A nanobody against ribosomal protein S30 from Chitinophagaceae

The surface this nanobody covers on its target, 30S ribosomal protein S30 from Chitinophagaceae, is one face of a helix together with the strands beside it. Acidic side chains lie toward the start of the helix and a lysine farther along, while the strands offer aromatic and aliphatic side chains and an arginine. The structures are all computed, and every effect on binding is inferred from those models rather than measured.

The target sequence is: MNVERNYGGMKLDIQTTEVKTNDYLEQKIHNLIKKLQIFRPDISWMDIYLKSNDDAARPRTVVVRLGIPGGDFHATDTGERWKMILKNVEKRLIRQIEKKRTLLLKMAS

The starting nanobody is: DVQLVESGGGLVQPGGSLRLSCAASGRTFSSLAMGWFRQAPGKAREFVVAISPGGSIYDAVSLEGRFTISRDNAKNTVYLQINSLRPEDTAVYYCASANVGFDLSLLFAEEYDYWGQGTLVTVSS

Predicted complex (target, then binder):
Amino acid sequence: MNVERNYGGMKLDIQTTEVKTNDYLEQKIHNLIKKLQIFRPDISWMDIYLKSNDDAARPRTVVVRLGIPGGDFHATDTGERWKMILKNVEKRLIRQIEKKRTLLLKMAS
Amino acid sequence: DVQLVESGGGLVQPGGSLRLSCAASGRTFSSLAMGWFRQAPGKAREFVVAISPGGSIYDAVSLEGRFTISRDNAKNTVYLQINSLRPEDTAVYYCASANVGFDLSLLFAEEYDYWGQGTLVTVSS
């Protein structure tokens, strides 16, 4: 039964504000979701927010929030091109999750 | 109105392959997005793969690329090729169709307007 937006056992929410989507952007968002799921299969929820800004120099923002057992993580980037913004957000999330995992392993030893 | 009829399910051995078909009738097929979902006994329905009217393909990462969607607009038919079958692929497979304005909607079952009756795939252990 799919009463809520469920994607492979993960609650997924994607929102856009003043964003004209196309095949290219949607494939990049899909690839981001898949890469994060490969990295951490235990993500239980993910929120992805894309927004156009009133700033010609930095016209686009992405926010990604996600939850894993033991903690929530988020990253934001603003820039010119969706491709680079999504790539930066992915990298920041991976770094945050790995940093916390490393800290937890040190404390347990 | 769209009516969808799946076929091609059955009993297969692990490592085997199977091709499911979904025949559509009614509206103009080429303007529809088509998706495949599955439901294993006692589990929630899950997304397998979808194809937009423009040909963009969306697939679930957990299925490791073993599931391929294609469409034949001349025959109003969409196909699901399943390779390297595993016991955990045992499920009822559903074909669904949607009019989409946002292709990422294809990931979510509630965005599909019409559904087939399902075809059972059983992978023997």

Numbering runs sequentially along each chain and follows no antibody scheme. In the starting model, the binder's CDR2 lies along the target helix at Gln27, His30 and Lys34. CDR3 reaches from the target's Thr21 and Glu26 across Ile14 and Ile29 to Leu12, Tyr7 and Arg5. The framework joins in, with Phe47 against the target's Tyr7 and Val61 against its Lys34, Gln37 and Ile38. Each step makes one or two replacements in the best design so far, initially the starting nanobody, and is compared with it.

The first step, Tyr58→Trp + Ala109→Gly, gives a much worse predicted binder. Tyr58, in CDR2, rests against the target's Gln27 and His30, whereas Ala109, in CDR3, makes no lasting contact. The variant cannot be placed reliably on the target, so there are no new contacts to read. The larger ring may fit poorly, or glycine may loosen the loop, but the two cannot be separated here. The starting design stays.

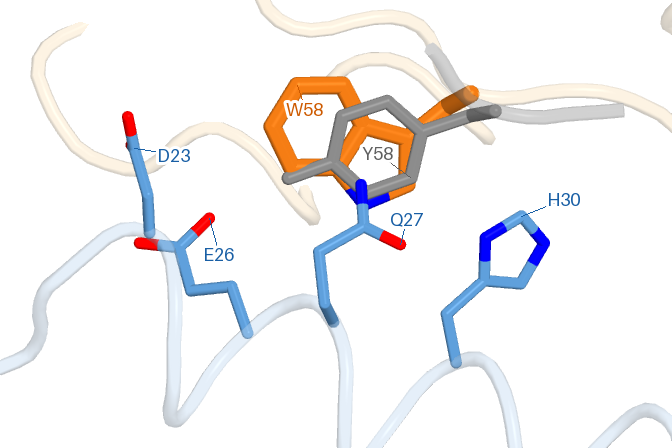
Tyr58→Trp near the target's Asp23, Glu26, Gln27 and His30, with the old side chain gray, the new one orange and target residues blue, as in all the close-ups. The close-ups each come from a single predicted structure, whose polar contacts are dashed; some don't hold up in repeat predictions, and the text doesn't count them.

With Asp59→Ser, predicted engagement of the target is sharply reduced. Asp59, in CDR2, forms a salt bridge with the target's Lys34 and a backbone hydrogen bond to His30. Serine is shorter and uncharged, and the variant has no dependable binding position. The charge pair probably helps locate CDR2 on the helix, and the aspartate is retained.

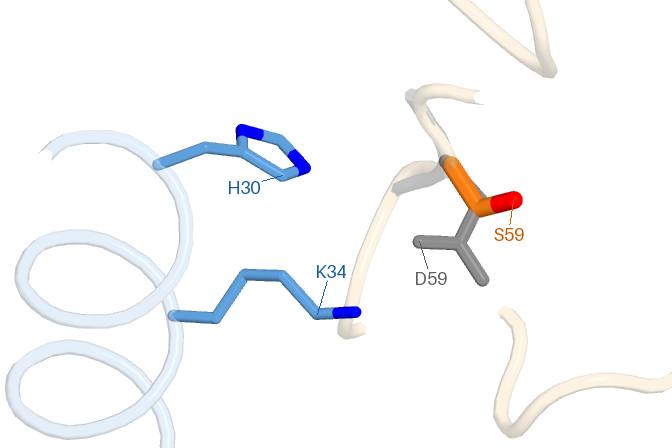
Asp59→Ser laid onto the earlier design's pose, beside the target's His30 and Lys34.

It seems from the model that Tyr58→Phe is strongly unfavorable to binding. Only a hydroxyl is removed from the ring lying on the target's Gln27 and His30, yet no convincing complex emerges. The hydroxyl may suit these polar surroundings, but the starting model shows no hydrogen bond from it, so the contacts leave the size of the loss unexplained. Tyr58 stays.

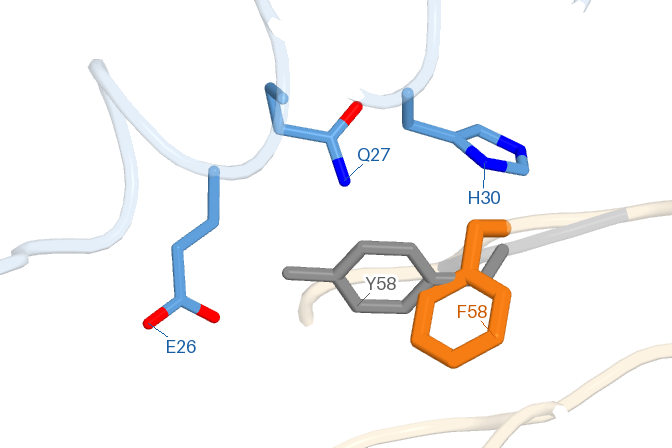
Tyr58→Phe laid onto the earlier design's pose, with the target's Glu26, Gln27 and His30.

Under Ser105→Asn + Glu111→Ala, both in CDR3, predicted binding is improved. Ser105 has no regular partner, and the asparagine just grazes the target's Arg5. Glu111 forms a salt bridge with that arginine, which alanine gives up without making any contact of its own. Over in CDR2, Ser56 gains a hydrogen bond to the target's Asp23. The lost bridge is evidently dispensable in this combination, although neither replacement can be credited alone. Both are carried forward.

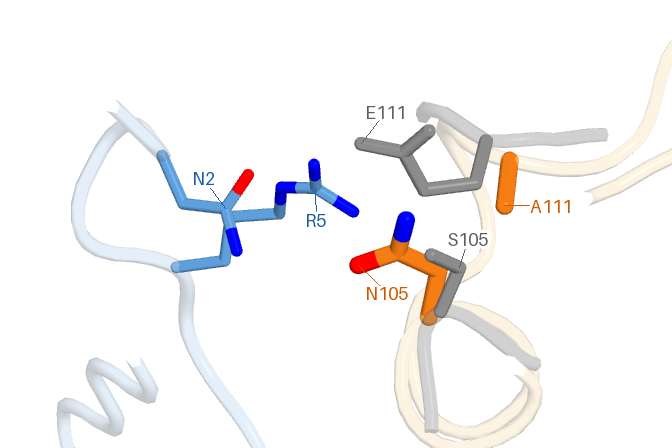
Ser105→Asn + Glu111→Ala, with the target's Asn2 and Arg5.

According to the prediction, Asp103→Leu makes the binder better at holding the target. Asp103, in CDR3, puts a negative charge close to the target's Asp23 and Glu26, which are negative too. Leucine keeps the backbone hydrogen bond to Glu26 and still lies against it. Since the useful contacts survive, relief of the repulsion is the likely source of the gain. Leu103 joins the best design so far.

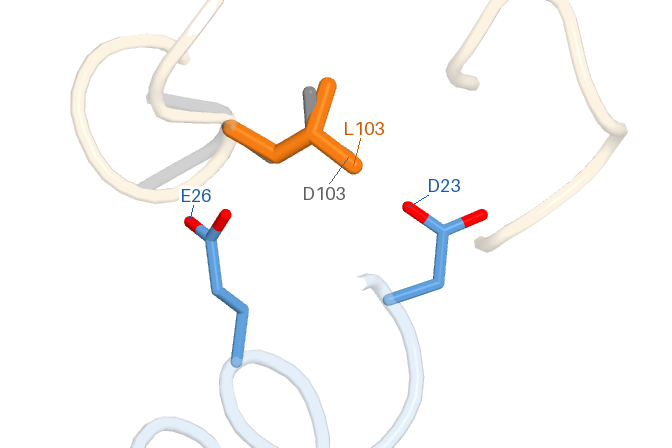
Asp103→Leu beside the target's Asp23 and Glu26.

Asn105→Gly yields a worse predicted binder. In the current model the asparagine only brushes the target's Val3, and glycine makes no consistent contact. The binder's Tyr58 picks up a hydrogen bond to the target's Asp23, which does not compensate. So faint a contact hardly accounts for the loss, and added flexibility in CDR3 is a plausible cause. Asn105 is kept.

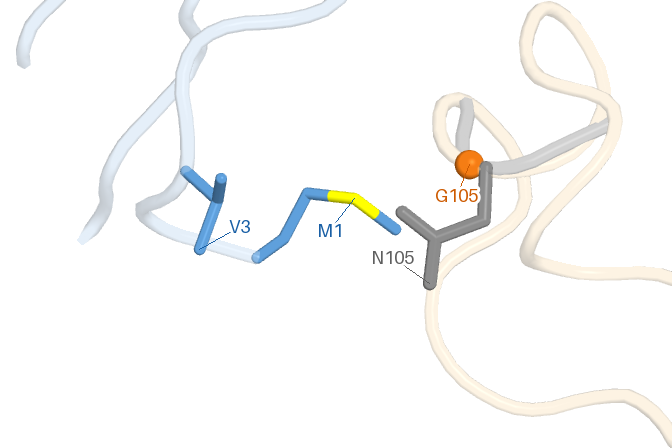
Asn105→Gly, with the target's Met1 and Val3.

The computed effect of Phe108→Trp is reduced engagement. Phe108, in CDR3, lies across the target's Val3, Arg5, Asn6, Tyr7 and Leu12. Tryptophan keeps Val3, Arg5 and Leu12 and hydrogen bonds to the backbone of Asn6, but it no longer packs against Tyr7. The binder's Phe47 also loses Tyr7, and its Val61 loses Gln37, although Tyr58 again bonds to the target's Asp23. The bigger ring appears to shift the framework's seating, at a cost the new bonds do not repay. Phenylalanine stays.

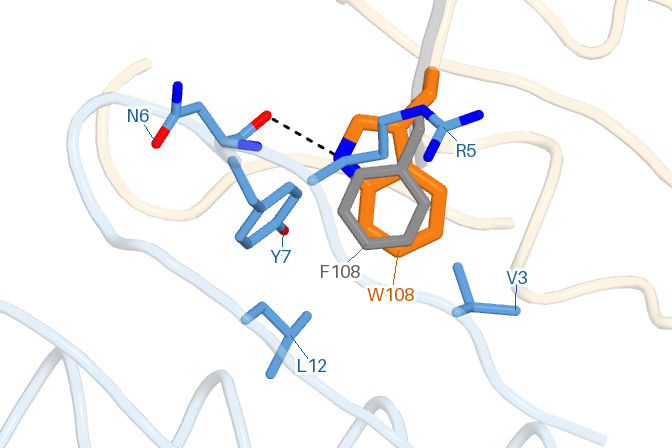
Phe108→Trp among the target's Val3, Arg5, Asn6, Tyr7 and Leu12.

In the model, Ser52→Arg + Leu104→Pro appears highly unfavorable to binding. Ser52, in CDR2, is only marginally in touch with the target's Asp23. Leu104, in CDR3, nestles among the target's Ile14, Glu26, Ile29 and His30 and makes a backbone hydrogen bond to Glu26. The variant finds no trustworthy position. Proline lacks a backbone NH and has less reach than leucine, so it is a natural suspect, but the bulky arginine could also be responsible. Neither is adopted.

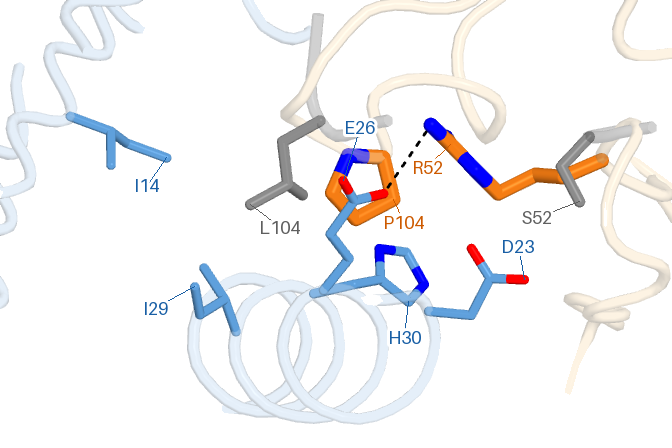
Ser52→Arg + Leu104→Pro, with the target's Ile14, Asp23, Glu26, Ile29 and His30.

Modelled binding under Leu104→Arg is severely impaired. Arginine still touches the target's Ile14, and it adds a hydrogen bond to Thr16 and a salt bridge with Glu26. However, it abandons Ile29, His30 and the backbone bond to Glu26. The binder's Leu103 moves onto the target's Ile14, Ile29 and His30, while its Phe102 loses Ile14 and its Ile57 loses a backbone bond to Gln27. This suggests that the largely greasy site between helix and strand wants a nonpolar occupant, and that the loop rearranges to supply one. Leu104 remains.

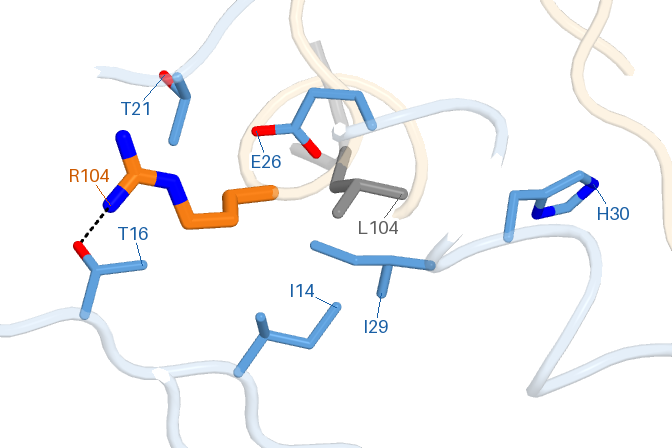
Leu104→Arg, with the target's Ile14, Thr16, Thr21, Glu26, Ile29 and His30.

The prediction has Leu107→Ile + Phe108→Met making the binder far worse at holding the target. These CDR3 neighbors both lie on the target's Tyr7, and Phe108 covers the nearby strand surface as well. The variant gives no reliable complex. Both new side chains are hydrophobic, so shape probably matters here: isoleucine branches closer to the backbone, and methionine has no flat ring. Their shares of the loss are unknown, and both are dropped.

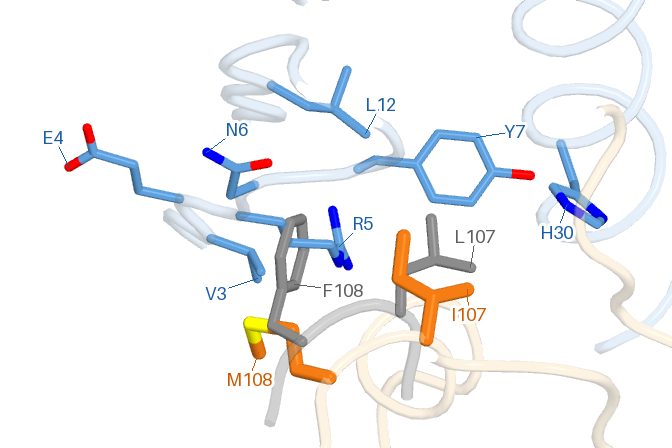
Leu107→Ile + Phe108→Met, with target residues including Arg5, Tyr7, Leu12 and His30.

Phe102→Ser produces a much worse predicted binder. The phenylalanine, in CDR3, spreads over the target's Met1, Val3, Ile14, Thr21 and Glu26. Serine replaces all of that with a hydrogen bond to Glu26, which seems poor compensation for uncovering a broad, largely nonpolar patch. Phe102 is retained.

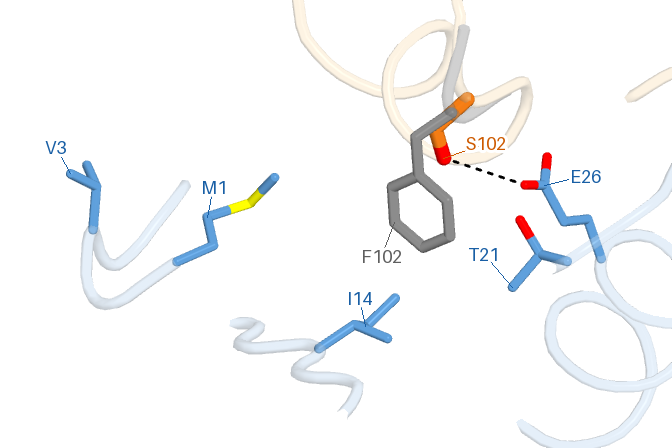
Phe102→Ser, with the target's Met1, Val3, Ile14, Thr21 and Glu26.

With Glu110→His, computed engagement is comparable to that of the best design so far. Glu110, in CDR3, lies against the target's Arg5 and in the current model forms a salt bridge with it, while histidine merely skims Glu4 and Arg5. As with Glu111, a charge pair to this arginine looks expendable, perhaps because water competes for it. With no advantage gained, Glu110 stays.

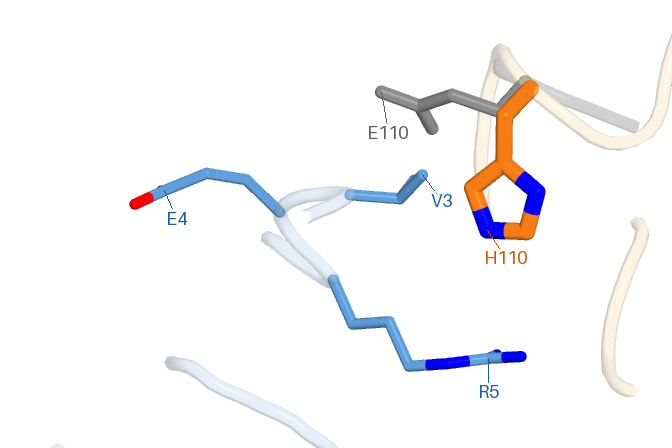
Glu110→His near the target's Val3, Glu4 and Arg5.

Judging by the model, Ser56→Leu is unfavorable to binding. The CDR2 serine hydrogen bonds to the target's Asp23, whereas leucine can only lean on Asp23 and Gln27. Covering a carboxylate with a nonpolar group while taking away its partner is probably a poor trade. The serine is kept.

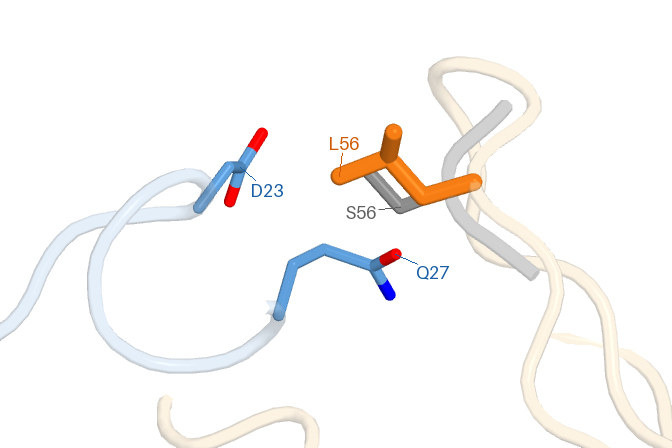
Ser56→Leu beside the target's Asp23 and Gln27.

Under Ala109→Glu, binding is predicted to improve. Neither side chain at this CDR3 position makes a persistent contact with the target, so the contacts do not explain the gain. An effect on loop conformation or on longer-range electrostatics is possible, but remains conjecture. Glu109 is carried forward.

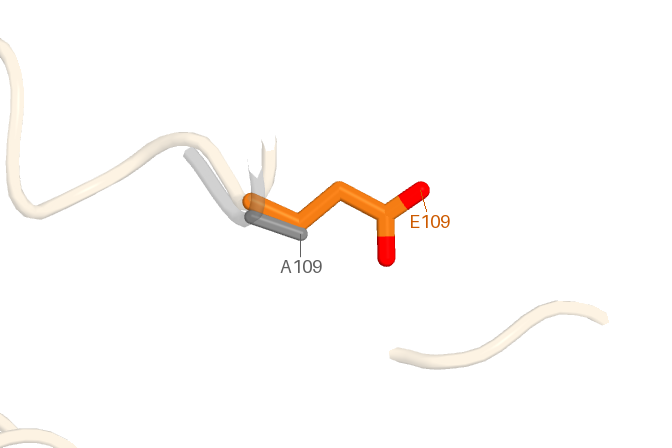
Ala109→Glu, with no target residue close enough to be drawn.

By the prediction, Phe108→Gly leaves the binder far worse at holding the target. The ring now sits on the target's Arg5, Tyr7 and Leu12, and glycine keeps only a glancing contact with Arg5. Taken with the tryptophan result, this points to a site that needs filling and that fits a phenyl ring particularly well. Phe108 stays.

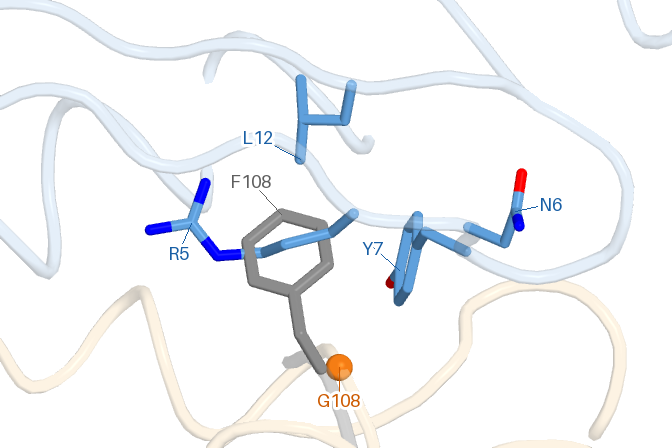
Phe108→Gly, with the target's Arg5, Asn6, Tyr7 and Leu12.

Tyr58→His gives a much worse predicted binder. Histidine still lies against the target's Gln27 and His30 and even hydrogen bonds to the latter, but the binder's Asp59 loses its backbone bond to that same His30. The smaller ring may disturb how CDR2 sits on the helix. As phenylalanine also fares badly, the position seems to need both tyrosine's size and its hydroxyl, and Tyr58 is retained.

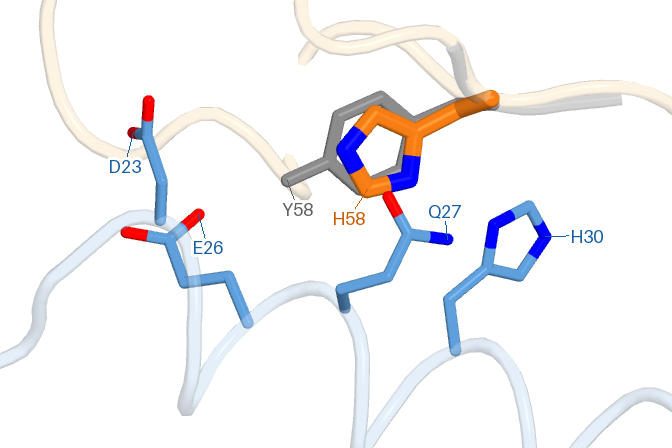
Tyr58→His, with the target's Asp23, Glu26, Gln27 and His30.

The best design overall carries Asp103→Leu + Ser105→Asn + Ala109→Glu + Glu111→Ala, all in CDR3. It is predicted to bind far better than the starting nanobody, and its interface is modelled with confidence. In this model Asn105 hydrogen bonds to the target's Arg5, and Asp59 adds a backbone bond to the target's Tyr7.

Its sequence is: DVQLVESGGGLVQPGGSLRLSCAASGRTFSSLAMGWFRQAPGKAREFVVAISPGGSIYDAVSLEGRFTISRDNAKNTVYLQINSLRPEDTAVYYCASANVGFLLNLLFEEAYDYWGQGTLVTVSS

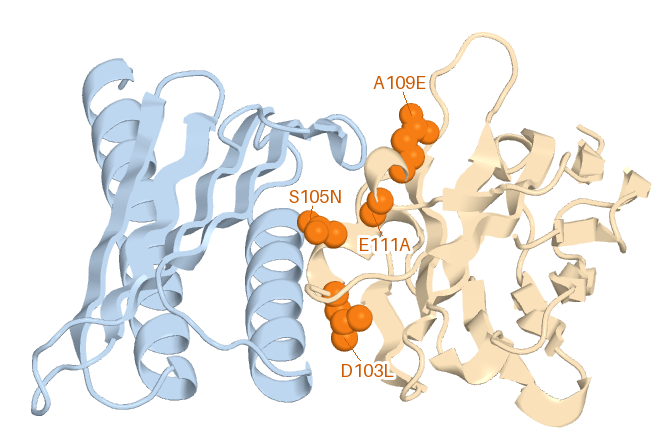
The whole final complex, with the target pale blue, the binder pale orange and the side chains that differ from the start as orange spheres.

What the predictions favor on this target is closely fitted nonpolar packing from CDR3. That means Phe102 over the target's Ile14 and Thr21, Leu104 among Ile14, Ile29 and His30, and Phe108 on Arg5, Tyr7 and Leu12, with Leu107 alongside. Along the helix they favor particular polar partners from CDR2: Ser56 for the target's Asp23, Tyr58 against Gln27 and His30, and Asp59 opposite Lys34. Binder position 103 does better with leucine than with an acid facing the target's Asp23 and Glu26. At the margins, the models prefer asparagine to glycine at 105 and glutamate to alanine at 109, while salt bridges to the target's Arg5 appear optional. They argue against putting a charge at 104, shrinking 102 or 108, enlarging 108, or replacing Tyr58 even with a similar ring. A new hydrogen bond or salt bridge is not expected to help when it costs the packing that carries this interface.